Substitutions in a minibinder directed at Glossina Mpv17

The target was the mitochondrial inner membrane protein Mpv17 from Glossina, represented by this sequence: MCNIMPKPKPCSIKSCLRPLITSGVHTGIIMTLGDFFAQTYWEKKDWDQIDLKRSLKFGAIGFVYGGPVIAFWNSMVRSAVPRRAPFFEKVIYRVVTTQVYLAPALNYGILGLSGAVKNETISKESFEKGLNYFVEVMEKNYMVWPITHALTTIIFPSTNYVKFVVLSAISIFWASYLSTTLMQ

The starting design was a minibinder of 70 residues: MTEEEYEDILDNLDMEEEIYVDYFINEAIGEDKLFELLEKYGKSVSKVLDEIADPDFIFEAYFYDLSQFI

Predicted structure:
């Protein structure tokens, strides 16, 4: 039986910081590229019209919030699922709990932080303006991510560089959608 | 080493050790080999990692972790 509230993990500064920074860098790169793609292909800006500060602001949200939240979530799921559980049960547990808990938390924070960054003030009002898109974003999330995880698990049962590249590319597309919605 | 001691070791891993152990068990050497290495290197995950981890192993373990939820 999975434990909803696993015991706290021991954590030295180095042993927690490296996974958080690694996930933050990865997510930050994805979100930076997502915004850049949004500006060039969806908003159809010429090279002199591209706002790189906007791209870096969106990437910073990924580095500071998105990546660390994902890394923390991965650790919690590993603690909650027995190591010797059948593969199918582990996959189902990871997908379901991720879509029920992580996806709303991640989208909630990214939307709110994007609202705050866009309006150049960190306030409850700016955060709430970003959250106006939450229901729409969650509807799109449930159209995209459960299918993506199911298909990538079937196609790539073992981890490899192709799986990583495919998932990262899909994440860039998702980030581009979020950026077009939130940062214009 | 007993199964109880083994499970206790794995239940008290830090966040980075979890990434490496998860990769060991599921993709790399398997649980039986990890058990054997823990016995050999004094029941210490850090000593096992010092012995067998290299830059390529570290890179693959993080790829495995990042691929689980993105």
């Amino acid at each position: 039986m999975c434990n909803i509230m696993p015991k706290p993990k021991p954590c030295s500064i180095k042993s927690c910081l490296r996974p958080l920074i690694t996930s933050g860098v990865h997510t930050g790169i994805i979100m930076t590229l997502g915004d850049f793609f949004a500006q060039t292909y969806w908003e159809k800006k010429d090279w002199d019209q591209i706002d790189l500060k906007r791209s870096l602001k969106f990437g910073a949200i990924g580095f500071v919030y998105g990546g660390p939240v994902i890394a923390f979530w991965n650790s919690m799921v590993r603690s909650a699922v027995p190591r010797r559980a059948p593969f199918f049960e582990k996959v189902i547990y990871r997908v379901v709990t991720t879509q029920v808990y992580l996806a709303p938390a991640l989208n909630y924070g990214i939307l709110g932080l994007s609202g705050a960054v866009k309006n150049e003030t960190i306030s409850k009002e700016s955060f709430e303006k970003g959250l106006n898109y939450f229901v729409e974003v969650m509807e799109k999330n449930y159209m995209v991510w459960p299918i993506t995880h199911a298909l990538t698990t079937i196609i790539f049962p073992s981890t490899n560089y192709v799986k990583f590249v495919v998932l990262s590319a899909i994440s860039i597309f998702w980030a581009s959608y979020l950026s077009t919605t939130l940062m214009q | 080493m007993t199964e109880e001691e083994y499970e206790d070791i794995l239940d008290n891993l830090d966040m980075e050790e979890e990434i490496y152990v998860d990769y060991f068990i599921n993709e790399a050497i398997g649980e039986d080999k990890l058990f054997e290495l823990l016995e050999k290197y004094g029941k210490s995950v850090s000593k096992v990692l010092d012995e067998i981890a290299d830059p390529d192993f570290i890179f693959e373990a993080y790829f495995y972790d990042l691929s689980q939820f993105i």

The site was mostly helical and rich in positive charge. The target's Lys9, Arg18, Arg78, Arg83 and Arg84 paired with acidic binder side chains, while its Pro19, Tyr161 and Phe164 offered surfaces for packing. All structures and outcomes described here were computed, with each predicted complex judged at its interface, and none was measured. Each trial was built on, and compared with, the best design so far, called the reference.

Trial 1 made the substitution D65E in the binder's fifth helix, where Asp65 formed a salt bridge with the target's Arg78. Predicted binding was improved, and the variant became the reference. Glu65 kept the salt bridge and added a hydrogen bond to the target's Asn74, probably because an extra methylene group let its carboxylate reach both partners. Elsewhere, binder Tyr20 gained a hydrogen bond to target Arg18, and binder Leu66 lost contact with target Ser23.

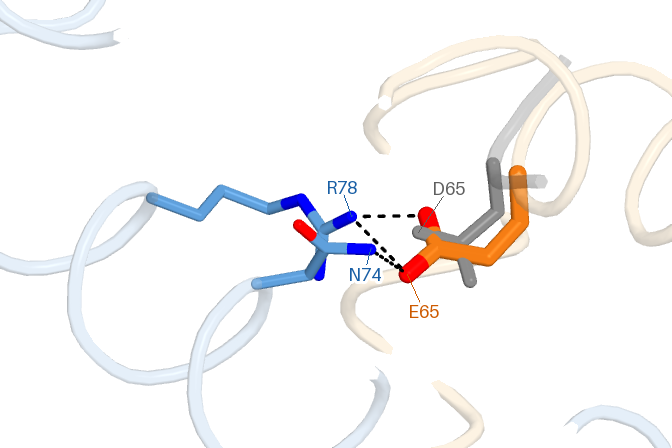
D65E is shown with the old side chain in gray, the new one in orange, and the target's Asn74 and Arg78 in blue. Here and below, any dashes link polar atoms that lie close in one sampled model; only those that persist from model to model count as bonds in the text.

Trial 2 introduced E16A in the second helix. Binder Glu16 lay against the target's Arg18 and Pro19, formed a salt bridge with that arginine, and shared a backbone hydrogen bond with target Ser15. The substitution was predicted to diminish binding and was not kept. The variant could not be placed reliably on the target, so its contacts were unknown, but a methyl group could not have replaced the charge pairing.

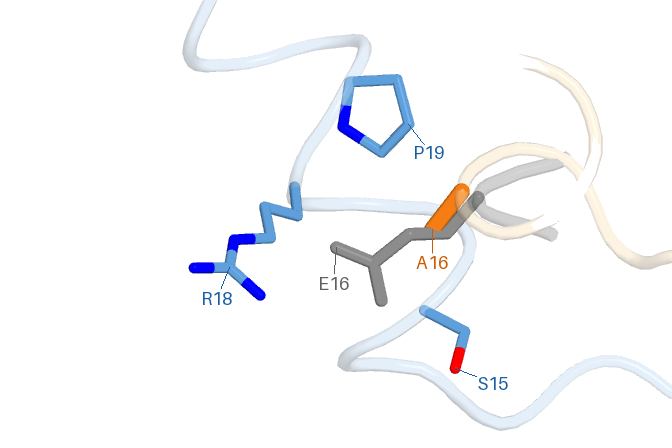
E16A is shown beside the target's Ser15, Arg18 and Pro19.

Trial 3 tested F63I in the fifth helix, where the binder's Phe63 rested against the target's Tyr161 and Phe164. The modelled interaction got stronger, and Ile63 was carried forward. It touched the same two rings, suggesting that a smaller, branched side chain fitted them more comfortably. The salt bridges also shifted, as binder Glu31 gained one with target Arg83 and binder Glu7 lost one with target Arg84.

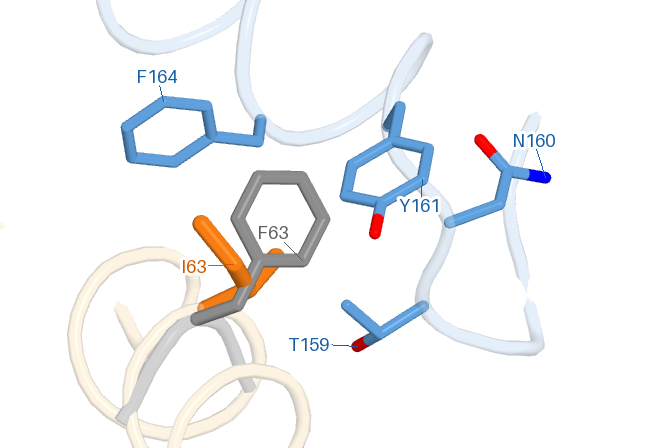
F63I is shown with the target's Thr159, Asn160, Tyr161 and Phe164.

Trial 4 made E18Q in the second helix. Binder Glu18 formed salt bridges with the target's Lys9 and Arg78 and a hydrogen bond with its Ser75. The change was expected to enhance affinity, and it entered the reference. Gln18 gave up the salt bridges but bonded to both Ser75 and Ser79 of the target. An amide can donate as well as accept hydrogen bonds, which may have suited these hydroxyl groups.

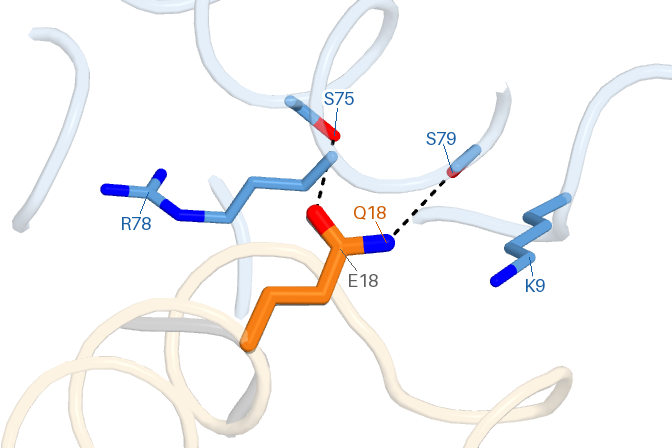
E18Q is shown among the target's Lys9, Ser75, Arg78 and Ser79.

Trial 5, E16K, reversed the charge of the binder glutamate that paired with target Arg18 and touched target Pro19. It was predicted to impair binding, and the reference stood. Lys16 still touched Pro19 and made a backbone hydrogen bond with target Ser15, but no longer contacted Arg18. The likely cost was the lost salt bridge, perhaps with some repulsion between like charges.

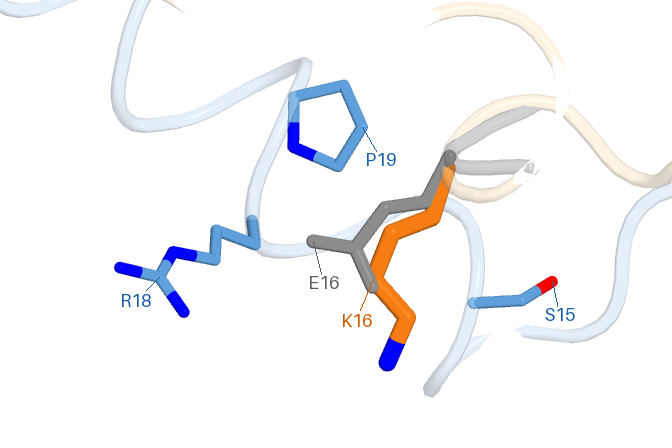
E16K is shown with the target's Ser15, Arg18 and Pro19.

Trial 6 placed E60P in the fifth helix, where binder Glu60 lay against the target's Tyr161 and hydrogen-bonded to it. Predicted binding was reduced, so Glu60 stayed. Pro60 made no consistent contact with the target, and binder Phe69 lost its contact with target His149. Besides removing the bond to the tyrosine, proline may have disturbed the helix, since it lacks a backbone amide hydrogen.

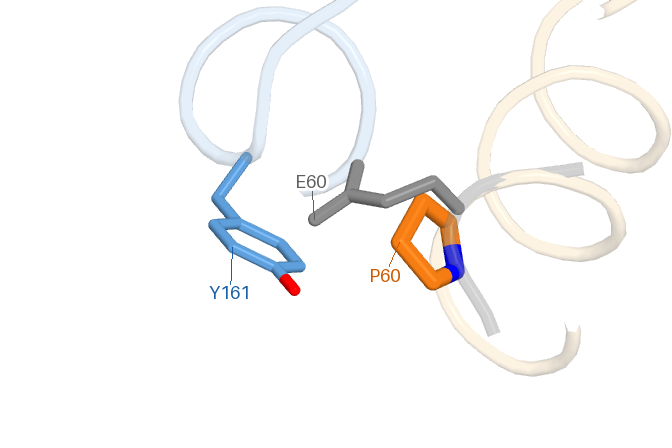
E60P is shown with the target's Tyr161.

Trial 7 tested F59V at the neighboring binder position, where Phe59 also leaned on the target's Tyr161. Predicted binding was essentially unchanged, and the reference was retained. Val59 only grazed the tyrosine, which suggested that the larger ring had contributed little.

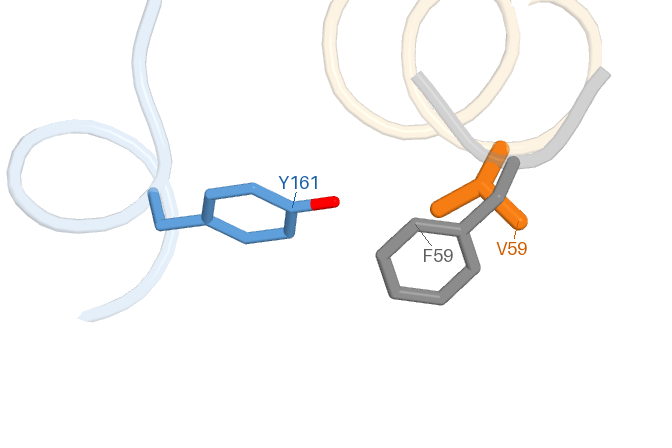
F59V is shown near the target's Tyr161.

Trial 8 introduced Q18D, replacing the binder glutamine that hydrogen-bonded to the target's Ser75 and Ser79. The modelled interaction was about as strong as before, and Gln18 stayed. Asp18 exchanged those bonds for salt bridges with the target's Lys9, Arg78 and Arg83, while binder Asp22 lost its own bridge to Arg78. Gains and losses may have cancelled. Since aspartate matched glutamine, negative charge alone could not explain why glutamate had fared less well here.

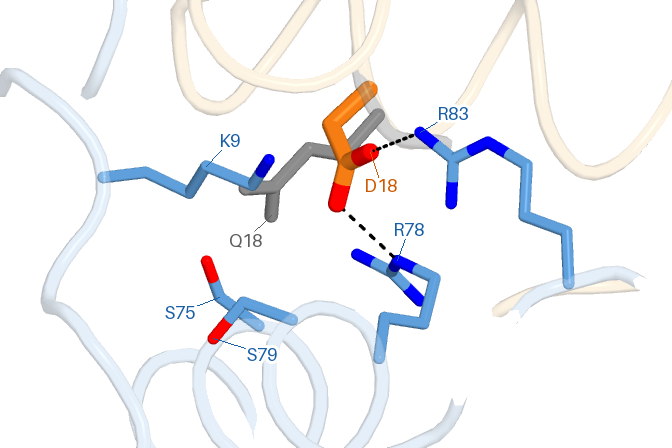
Q18D is shown among the target's Lys9, Ser75, Arg78, Ser79 and Arg83.

Trial 9 made L13W in the loop after the binder's first helix, where Leu13 just brushed the target's Lys9. The substitution was expected to reduce affinity and was set aside. Trp13 had equally slight contact with Lys9. At the other end of the binder chain, Ile70 gained contact with target Trp145 and Phe69 lost contact with target His149. The local contacts did not explain the result.

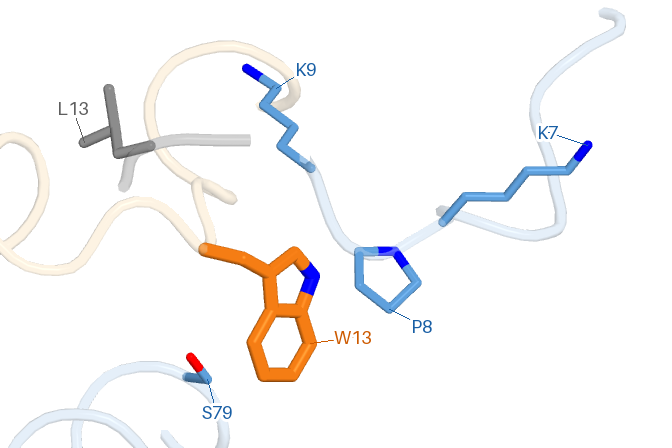
L13W is shown with the target's Lys7, Pro8, Lys9 and Ser79, with the old binder laid onto the new pose.

Trial 10 tested E7F in the first helix, where binder Glu7 formed a salt bridge with the target's Arg83. Predicted binding hardly changed, and the reference stood. Phe7 lay against the target's Arg83 and Arg84, and binder Leu10 gained a backbone hydrogen bond to Arg83, although binder Phe69 again left target His149. Aromatic rings can stack on arginine, so the new packing may have made up for the salt bridge.

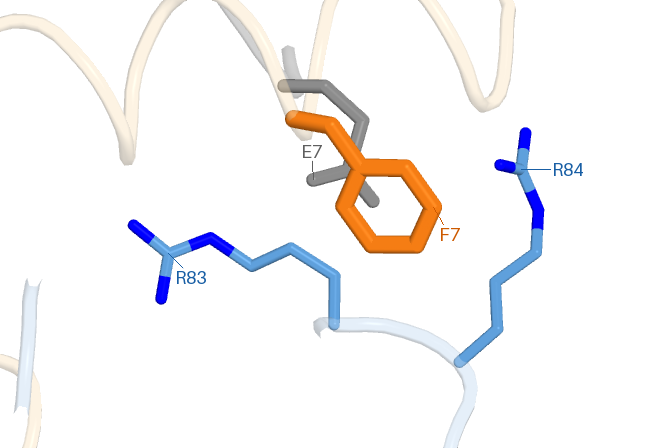
E7F is shown beside the target's Arg83 and Arg84.

Trial 11 introduced Y64N in the fifth helix, where binder Tyr64 touched the target's Thr159. Expected affinity stayed about level, and Tyr64 was retained. Asn64 kept the contact and added a hydrogen bond to the threonine, while binder Asp14 and Glu65 gained packing against target Cys11 and Asn74, respectively. The new bond may have done little more than replace one with water.

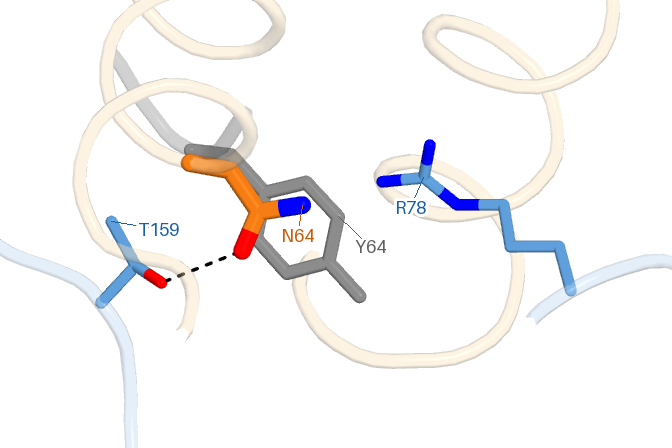
Y64N is shown with the target's Arg78 and Thr159.

Trial 12 made E16P, replacing the binder glutamate that sat against the target's Pro19 and paired with its Arg18. The change was predicted to diminish binding sharply and was discarded. No reliable arrangement of the complex emerged. Like alanine and lysine, proline could not supply the salt bridge, and distortion of the second helix may have accounted for the larger penalty.

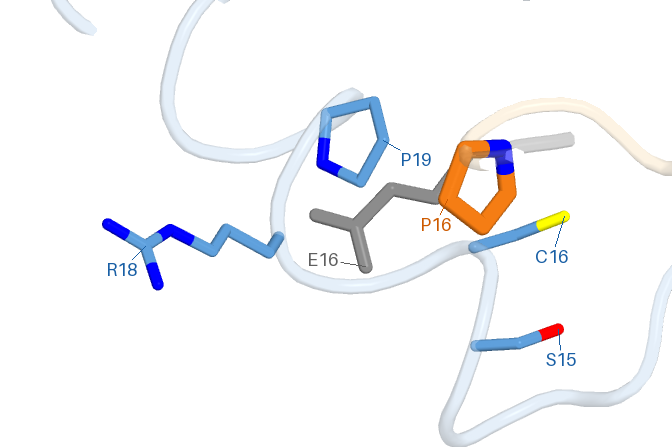
E16P is shown with the target's Ser15, Cys16, Arg18 and Pro19.

Trial 13 tested E27Y in the second helix. Binder Glu27 touched Ser158 in a target loop and hydrogen-bonded to the backbone of the adjacent Thr159. The modelled interaction got weaker, so Glu27 stayed. Tyr27 lay against both loop residues but lacked the hydrogen bond. Added packing, here and at binder Gln18 and Ile70, apparently did not compensate for that polar contact.

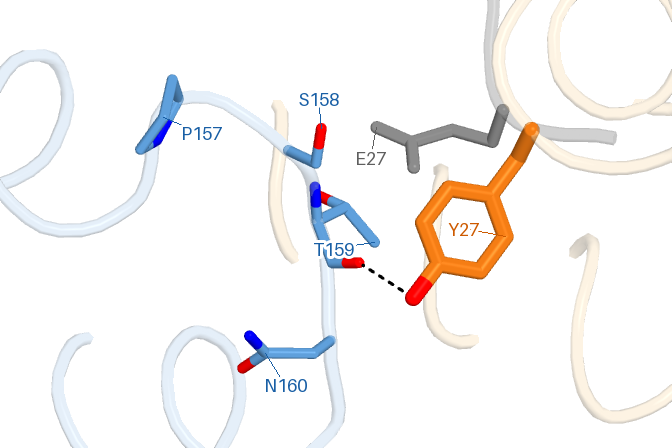
E27Y is shown beside the target's Pro157, Ser158, Thr159 and Asn160.

Trial 14 placed F69P in the binder's C-terminal loop, where Phe69 rested on the target's His149. The substitution was predicted to boost binding greatly, and the variant became the reference. Pro69 kept that contact and also met the target's Arg94 and Val95. Binder Asn26 gained a hydrogen bond to target Lys90, and binder Met15 and Glu65 gained packing against target Ala71 and Asn74, respectively. Unlike the prolines at positions 16 and 60, this one lay outside a helix, where its compact ring may have held the tail in a shape that fitted the target.

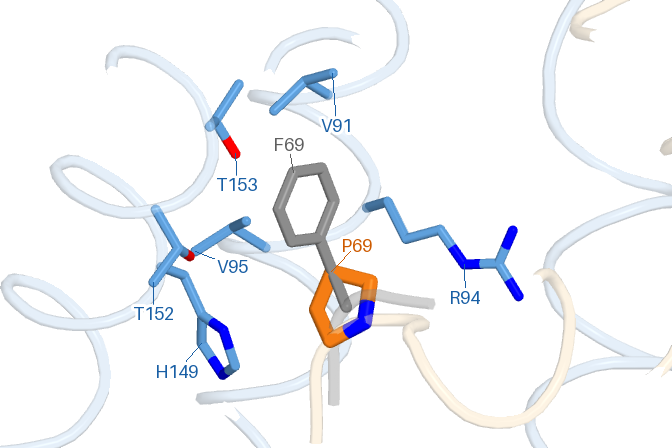
F69P is shown among target residues including Arg94, Val95 and His149.

Trial 15 made L10I in the first helix, where binder Leu10 lay against the target's Arg83. Predicted binding remained much the same, and Leu10 was kept. Ile10 touched the same arginine, although binder Met15 lost contact with target Ala71. The two isomers seemed to serve about equally well.

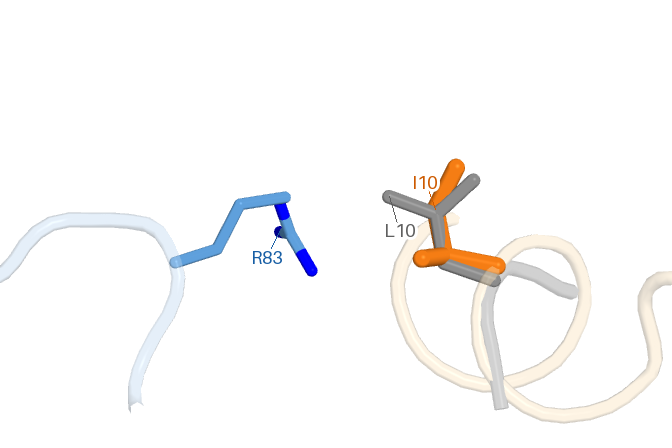
L10I is shown with the target's Arg83.

The best design overall carried E18Q+F63I+D65E+F69P. Its interface was modelled with confidence, and its predicted binding was far stronger than that of the starting design. Its sequence was: MTEEEYEDILDNLDMEEQIYVDYFINEAIGEDKLFELLEKYGKSVSKVLDEIADPDFIFEAYIYELSQPI

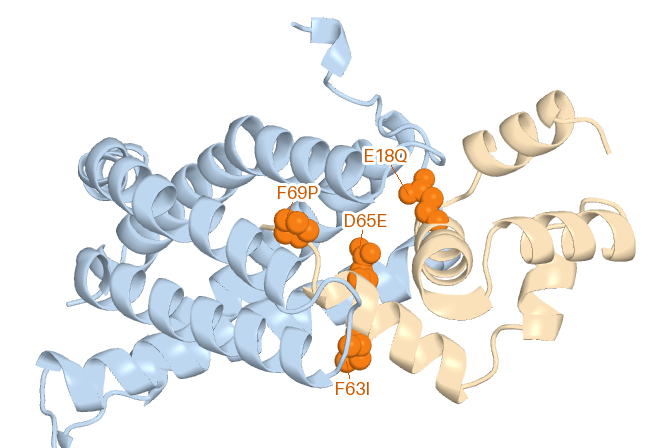
The whole final complex is shown with the target in pale blue, the binder in pale orange, and the side chains that differ from the start as orange spheres.

Against this target, the predictions favored acidic side chains at particular binder positions: Glu16 facing target Arg18, Glu65 reaching target Asn74 and Arg78, Glu27 at the backbone of target Thr159, and Glu60 beside target Tyr161. They also favored compact nonpolar side chains, with Ile63 against target Tyr161 and Phe164 and, above all, Pro69 against target Arg94, Val95 and His149. At binder position 18, glutamine was preferred to glutamate, and aspartate did about as well as glutamine. Positions 7, 10, 59 and 64 each tolerated the one alternative tried. The predictions argued against removing or reversing the charge of Glu16, putting proline at helical positions 16 or 60, and introducing tryptophan at position 13 or tyrosine at position 27.